Nanobody substitutions against a TNase-like protein

A tryptophan on a helix, flanked by two arginines and a phenylalanine, marks this site on the TNase-like domain-containing protein from Desulfurobacterium. All structures and outcomes here are model predictions, and none comes from an experiment.

Target sequence: MEGKIKTVRTIFKNGVFEPMENINLPEGSEAVVVFLEVPIFEKKPSWWDEVSGDENWKRALNRLVERIKEIVIPEELKLIDREGEREVIIILEGDETAFLRTLMEAGYHIYKTTGIFFPIQVISRKRLKRWQEFDREISRLIRDGISLL

Starting nanobody: DVQLVESGGGLVQAGGSLRLSCAASGFTGFAYEEYWGRQAPGKGREWVSGIRVFGDRKAYASSVKGRFTISRDNAKNTLYLQMNNLKPEDTALYYCVKSFYWISSEELFLEEADYWGQGTQVTVSS

A model of the two together, with the target as the first chain:
């Protein structure tokens, strides 16, 4: 048998590299895994310097923002601050009912993969106008919030 | 099929304590904000307390703040209300409530609360 370097596609999950194709190696075989480090040139979103926080927290927030934009086209997407607890508010032009579960699940996915929790509020413009009739604080929180778009 | 089942109600003298529980089935717990509501005899339903789906942020009606504590056991998918220093005006049917929205106004609570349990009776005698 000729000695060859073979490459196998793998997926990294649960702290291990799992082969994506069948391989047949003797038990106890050793291998070297070569992987590329994440490129440093990742483009920062426009809000990056306006939002305070450590870079891991801000990267997790950006992943959440990108996921939200894959699901809906929000009218507004803002980071608001409720007495020192920051949350993401997603304001939709149309009825939010069909998207509520999926958008909340995006937050859970980010939490599961990063350990970083983002409280989320999903609301239609129509429902928000109703809320603003009874809660002047929410108007201020949205006005003072940082756009994540 | 979704279901909310409250328990732990009863008769107690003023100054006493009770702990309410709510078991939920048919819900994925990560999608809903959770609350306790109540309805006193001859009165409308009102908000008592809320807890956010992913964190420990808690809120209380002014009438119960400092006396009641909301908590959640995520492993058991169970919501709790610890009620201390009970007063006769706390007499009510207490409901476990879920909503997609974090509701910041009592006026909006009834409008925006999506799921209500059957309730558990709390009666506080003088």
């Amino acid at each position: 048998m000729e000695g060859k370097i073979k490459t196998v596609r793998t997926i990294f999950k649960n702290g291990v590299f799992e082969p994506m194709e069948n391989i047949n190696l003797p038990e106890g075989s050793e291998a070297v895994v070569v992987f590329l480090e994440v490129p440093i040139f990742e483009k920062k979103p426009s809000w990056w310097d306006e939002v305070s926080g450590d870079e891991n927290w801000k990267r997790a927030l950006n992943r959440l923002v990108e996921r939200i934009k894959e699901i809906v086209i929000p009218e507004e997407l803002k980071l608001i601050d409720r007495e020192g607890e920051r949350e993401v508010i997603i304001i939709l032009e149309g009825d939010e009912t069909a998207f509520l579960r999926t958008l909340m699940e995006a937050g859970y996915h980010i939490y599961k993969t990063t350990g970083i929790f983002f409280p989320i509020q999903v609301i239609s413009r129509k429902r928000l106008k109703r809320w603003q009739e009874f809660d002047r604080e929410i108007s201020r929180l949205i006005r003072d919030g940082i756009s994540l778009l | 099929d979704v279901q909310l089942v409250e328990s732990g109600g009863g008769l107690v003298q003023a100054g006493g304590s009770l702990r309410l529980s709510c078991a939920a089935s048919g819900f994925t717990g990560f999608a809903y904000e959770e609350y306790w509501g109540r309805q006193a005899p001859g009165k409308g339903r009102e908000w008592v307390s809320g807890i956010r789906v992913f964190g420990d942020r808690k809120a209380y009606a002014s009438s119960v703040k400092g006396r009641f504590t909301i908590s959640r056991d995520n492993a058991k998918n169970t919501l709790y209300l610890q009620m201390n220093n009970l007063k006769p005006e706390d007499t009510a049917l207490y409901y476990c409530v879920k909503s997609f929205y974090w509701i910041s106004s009592e006026e909006l609570f009834l409008e925006e609360a999506d799921y209500w349990g059957q309730g558990t009776q709390v009666t506080v005698s003088s």

Numbering is sequential along each chain, not by an antibody scheme. Initially, the binder's CDR3 covers that tryptophan, target W131, while CDR1 meets target Y108 and CDR2 reaches target E85 and E87. Each variant is made from, and compared with, the baseline, the best design so far.

What does F100H/I103F/E111D do? Binder F100 rests on target L100, I103 has no stable partner, and E111 pairs with target R130.

Prediction: The variant scores above the start and becomes the baseline. H100 adds target R101, F103 reaches target W131, and D111 keeps the salt bridge. The new aromatic contact may help, though no substitution is tested alone.

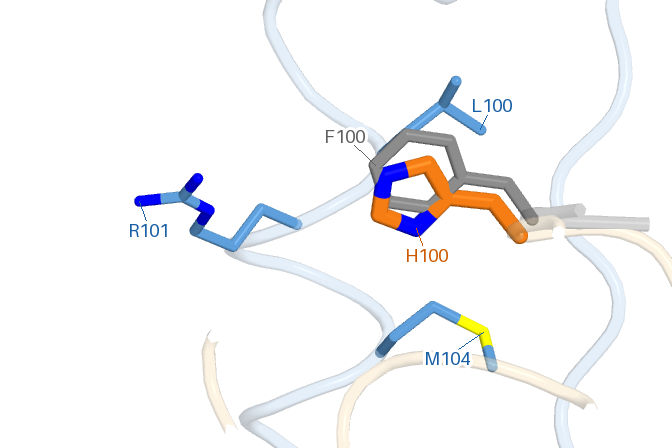
F100H near target L100, R101 and M104, with the old side chain gray, the new one orange and target residues blue. Dashes in these pictures mark polar contacts in a single prediction; the discussion ignores those that don't recur across predictions.

What about F30W/F54G/F103W? Binder F30 touches target Y108, F54 lies against target Y108, Y111 and F117, and F103 meets target W131.

Prediction: It comes out far behind. Neither tryptophan finds a lasting contact, and G54 only grazes target F117, so lost aromatic packing is a likely cause.

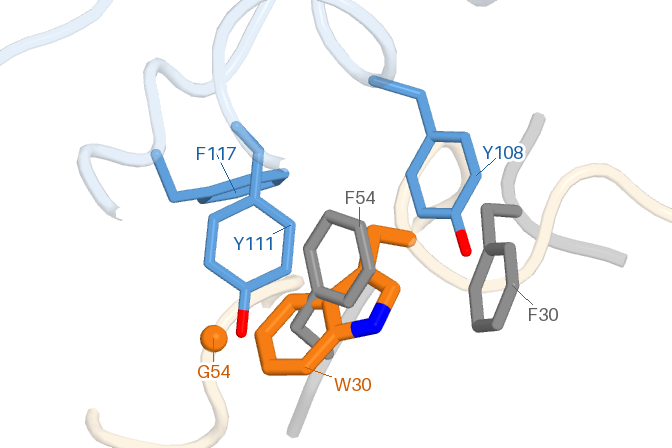
F30W and F54G beside target Y108, Y111 and F117.

How does V53M/Y101W/E107L fare? Binder V53 and E107 touch target F117 and F134 respectively, while Y101 hydrogen-bonds to target E96 and R127.

Prediction: It is a much poorer predicted binder. The nanobody shifts, M53 loses contact, L107 stays on target F134, and W101 lies along target Q121, V122, I123 and W131. Losing the tyrosine's hydrogen bonds may contribute.

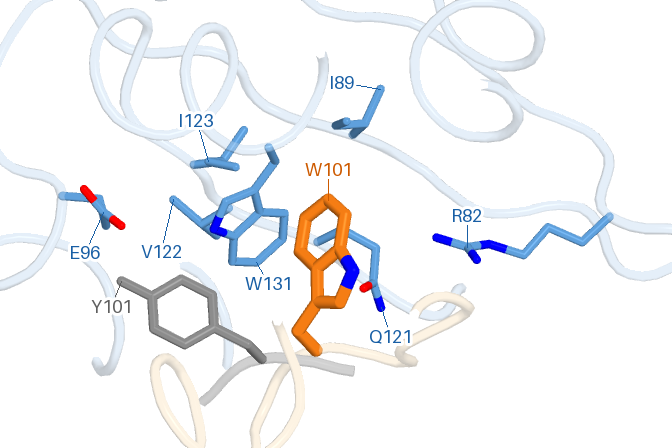
Y101W among target E96, Q121, V122, I123 and W131.

What follows from A31I/F54G/H100Y? Binder A31 skims target R101, M104 and E105, F54 covers target Y108, Y111 and F117, and H100 touches target L100 and R101.

Prediction: It outperforms the baseline in silico, and all three substitutions carry forward. I31 settles against target M104 and E105, and Y100 adds target M104. Fuller coverage of this helix plausibly offsets the ring lost at binder position 54.

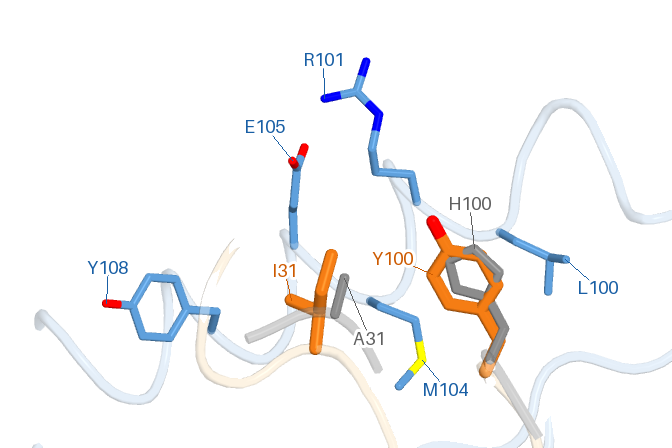
H100Y and A31I against target L100, R101, M104 and E105.

What is the effect of T28I/L108I/A113N? Binder T28 brushes target E105, L108 sits on target W131 and F134, and A113 has no regular partner.

Prediction: It scores far below the baseline, with no reliable placement on the target. Isoleucine's different branching might fit position 108 poorly, but no contacts confirm this.

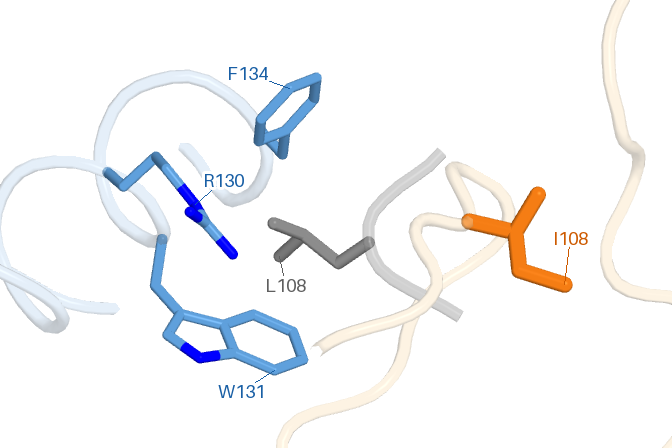
L108I near target R130, W131 and F134.

And I31L/R52K/S104D? Binder I31 contacts target M104 and E105, R52 forms salt bridges with target E85 and E87, and S104 hydrogen-bonds to target D135.

Prediction: The combination is predicted to be severely damaging, leaving the binding mode uncertain. D104 could repel target D135, and lysine may not reproduce arginine's broad pairing with carboxylates.

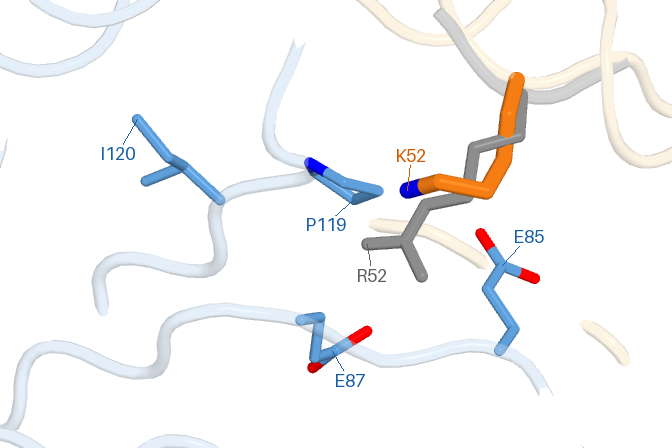
R52K, overlaid on the baseline pose, near target E85 and E87.

Where does G29F/Y100N/F103W land? Binder G29 grazes target Y108, Y100 spans target L100, R101 and M104, and F103 touches target W131.

Prediction: It lands far behind. F29 finds no steady partner and N100 retains only target L100, although W103 adds target R82 and I138. The smaller residue at 100, the bulkier one at 103, or both may be responsible.

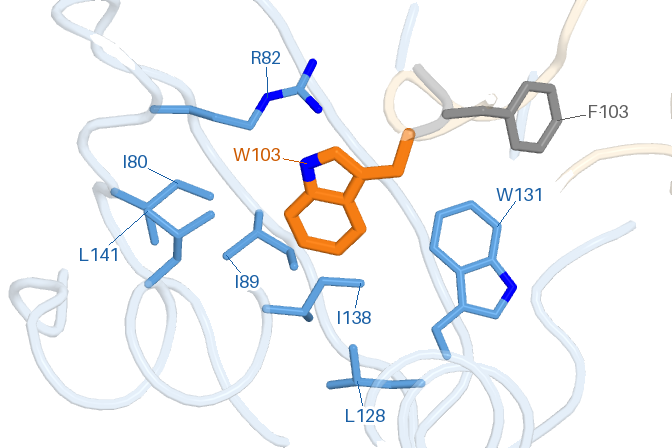
F103W among target R82, W131 and I138.

What happens with R57E/L108Y/D111F? Binder R57 pairs with target E83 and E85, L108 leans on target W131 and F134, and D111 pairs with target R130.

Prediction: It underperforms badly in silico and cannot be placed with confidence. Putting a negative charge beside two glutamates while removing another salt bridge is probably costly.

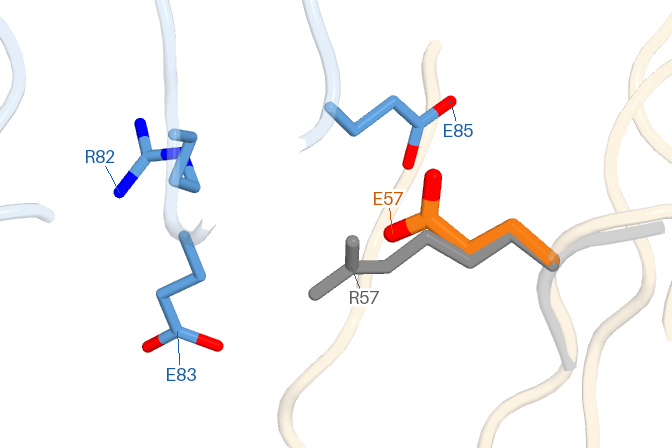
R57E, overlaid on the baseline pose, near target R82, E83 and E85.

How about G54L/Y101L/L108T? Binder G54 skims target F117, Y101 bonds to target E96 and R127, and L108 contacts target W131 and F134.

Prediction: This is a far poorer predicted binder, and its pose moves. L54 gains packing against target F117, but L101 touches only target R127 and T108 disengages, suggesting a loosened CDR3.

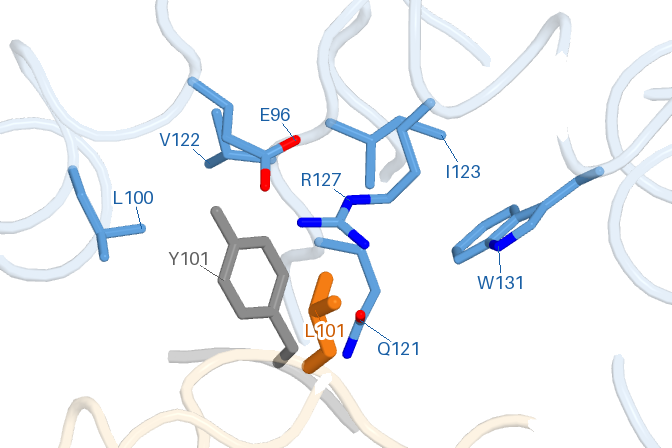
Y101L near target E96, L100, R127 and W131.

What comes of F30R/R52Y/R57Y? Binder F30 lies on target Y108 and Y111, while the two arginines engage target E83, E85 and E87.

Prediction: The variant scores far below the baseline, and no dependable complex emerges. Tyrosines cannot replace the salt bridges, and arginine may suit the aromatic patch poorly.

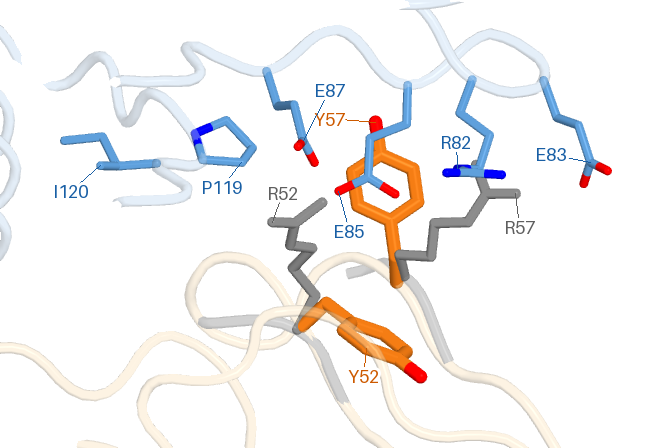
R57Y and R52Y, overlaid on the baseline pose, near target E83, E85 and E87.

How does R52E/S105G/D111F compare? Binder R52 pairs with target E85 and E87, S105 brushes target F134, and D111 pairs with target R130.

Prediction: It falls far behind, with its placement unresolved. Charge repulsion at binder position 52 and the missing carboxylate at 111 are plausible causes.

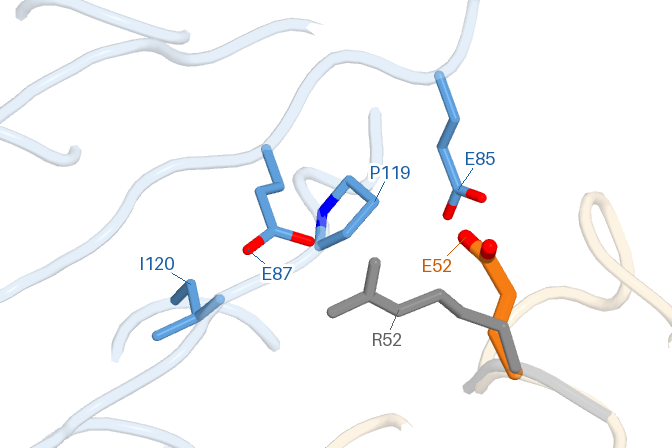
R52E, overlaid on the baseline pose, near target E85 and E87.

What does G54F/R57K/L108V bring? Binder G54 scarcely meets target F117, R57 bridges to target E83 and E85, and L108 covers target W131 and F134.

Prediction: It is predicted to be strongly damaging. F54 regains its old aromatic contacts, but K57 forms no salt bridge, V108 misses target F134, and binder F30 loses target Y111. These losses apparently outweigh the restored ring.

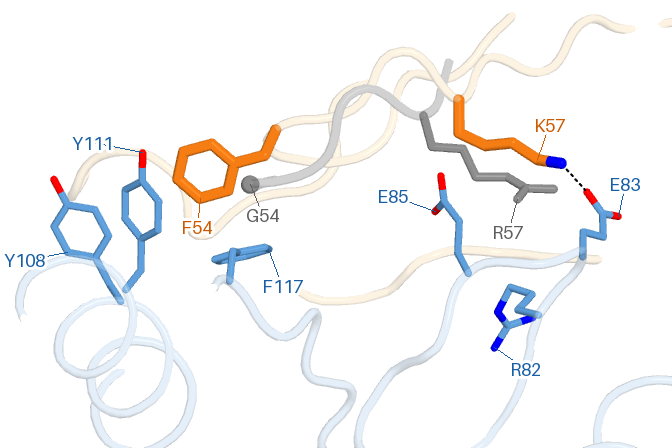
R57K and G54F with target E83, E85, Y108, Y111 and F117.

What about R52V/Y101F/L108M? Binder R52 engages target E85, E87 and P119, Y101 bonds to target E96 and R127, and L108 touches target W131 and F134.

Prediction: It greatly underperforms in silico, giving no trustworthy arrangement. A charge and a hydroxyl disappear together, and either loss could matter.

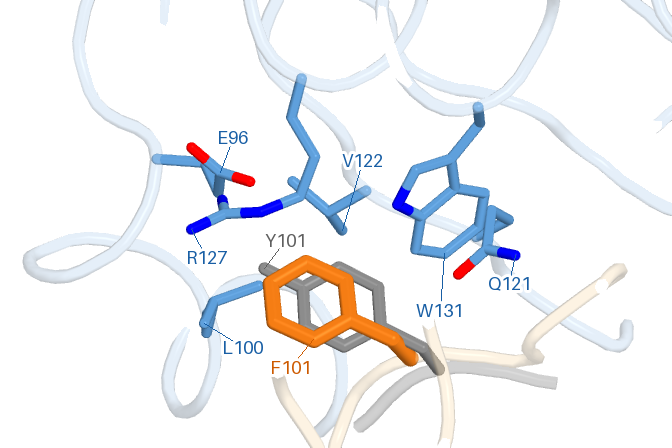
Y101F near target E96, R127 and W131.

And T28E/G54E/Y101L? Binder T28 and G54 lightly touch target E105 and F117 respectively, while Y101 bonds to target E96 and R127.

Prediction: The variant comes out far behind, without a settled pose. Leucine cannot make those hydrogen bonds, and E28 might repel target E105.

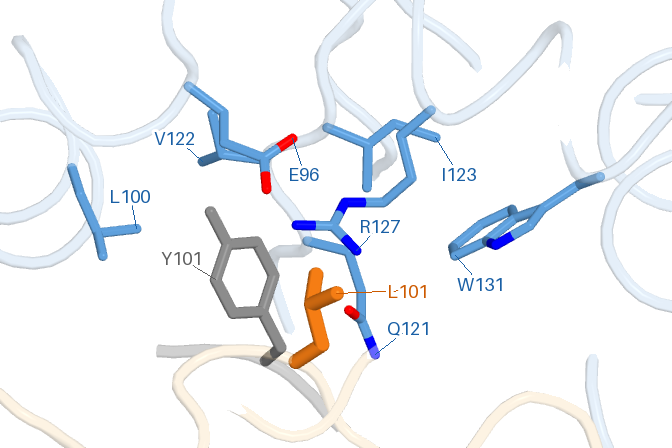
Y101L beside target E96, L100, R127 and W131.

How does G29F/E33N/V53P fare? Binder G29 and E33 graze target Y108 and I120 respectively, and V53 rests on target F117.

Prediction: It is a better predicted binder and becomes the baseline. P53 keeps target F117, while F29 and N33 have no stable contacts. Binder F30 gains target F117 and Y101 gains packing against target E96, though R57 loses its salt bridge to target E83. The contacts offer no clear explanation, so the effect may come through loop shape.

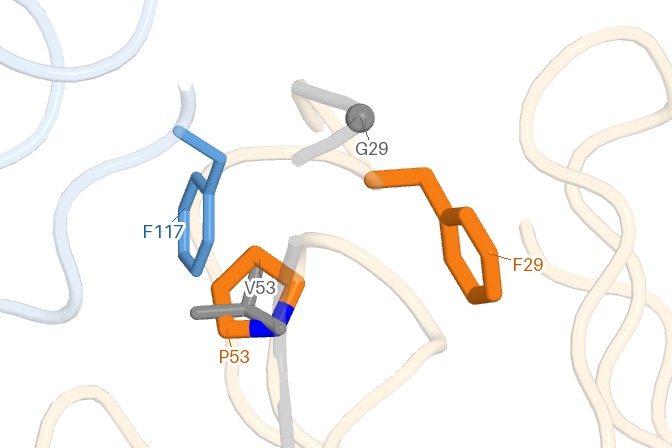
V53P and G29F with target F117.

What results from Y100Q/F103K/L108V? Binder Y100 covers target L100, R101 and M104, F103 meets target W131, and L108 spans target W131 and F134.

Prediction: It scores far below the baseline. In a shifted pose, Q100 bonds to the backbone of target V122, K103 still meets target W131, and V108 hardly reaches that ring. The new bond seemingly cannot replace the lost packing.

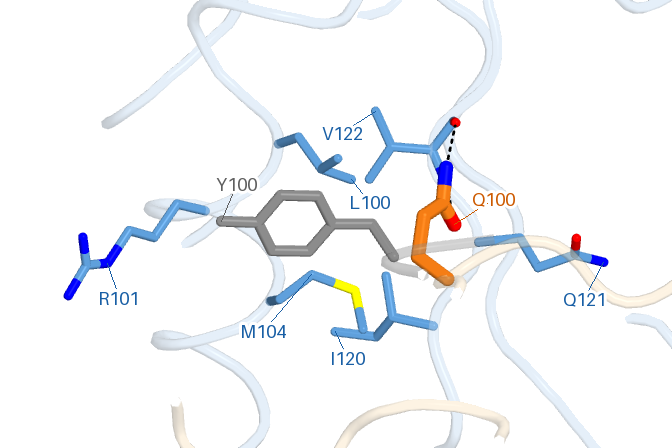
Y100Q near target L100, R101, M104 and V122.

Where does F30M/S105N/L108M stand? Binder F30 contacts target Y108, Y111 and F117, S105 skims target F134, and L108 sits on target W131 and F134.

Prediction: It is a poorer predicted binder. M30 keeps the same partners and N105 bonds to the backbone of target F134, but M108 loses contact with that residue, which may explain the decline.

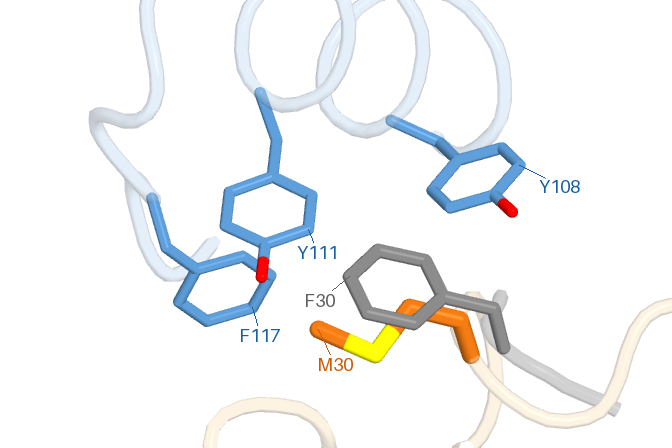
F30M against target Y108, Y111 and F117.

What does G54W/Y101Q/E112V do? Binder G54 brushes target F117, Y101 contacts target E96, L100, R127 and W131, and E112 engages target R127, R130 and W131.

Prediction: It underperforms heavily in silico. W54 reaches target Y111 and F117, and Q101 still bonds to target E96 but loses target R127 and W131. V112 cannot form salt bridges. The CDR3 losses probably dominate.

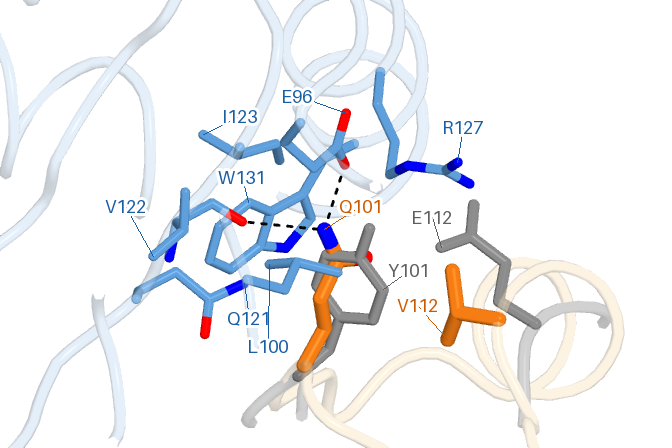
Y101Q and E112V near target E96, R127 and W131.

The best design is the G29F/E33N/V53P variant, which comes out far ahead of the start in the prediction and has a confidently modelled interface. In total it carries G29F/A31I/E33N/V53P/F54G/F100Y/I103F/E111D.

Final sequence: DVQLVESGGGLVQAGGSLRLSCAASGFTFFIYNEYWGRQAPGKGREWVSGIRPGGDRKAYASSVKGRFTISRDNAKNTLYLQMNNLKPEDTALYYCVKSYYWFSSEELFLDEADYWGQGTQVTVSS

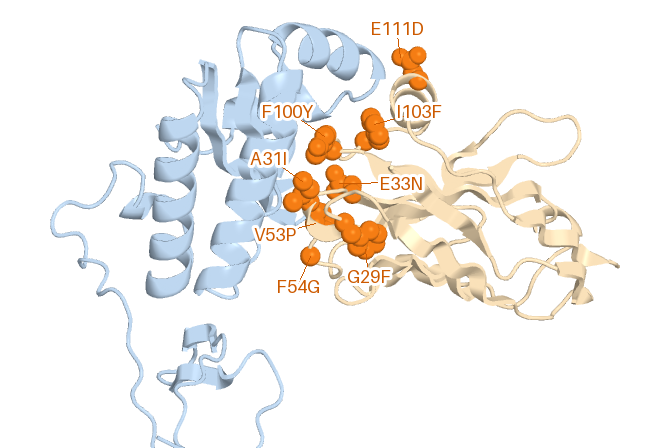
The final complex, with the target pale blue, the binder pale orange and side chains that differ from the start as orange spheres.

What does this target want from a binder? Because substitutions come in groups, preferences at single positions are inferences. Around target W131, the predictions favor tyrosine at binder position 101, bonding to target E96 and R127, phenylalanine at 103, and leucine at 108, which also reaches target F134. Acidic binder residues at 111 and 112 complement target R130 and R127, and S104 offers target D135 a hydroxyl.

Elsewhere, the predictions favor binder Y100 and I31 over target M104, binder F30 against target Y108, Y111 and F117, and arginines at binder positions 52 and 57 facing target E87 and E85. Proline fits at binder position 53, and glycine suffices at 54. The changes to avoid are replacing binder Y101, L108 or either arginine, putting a polar amide at 100 or tryptophan at 103, and removing the charges at 111 and 112. Every variant containing one of these comes out behind in the prediction.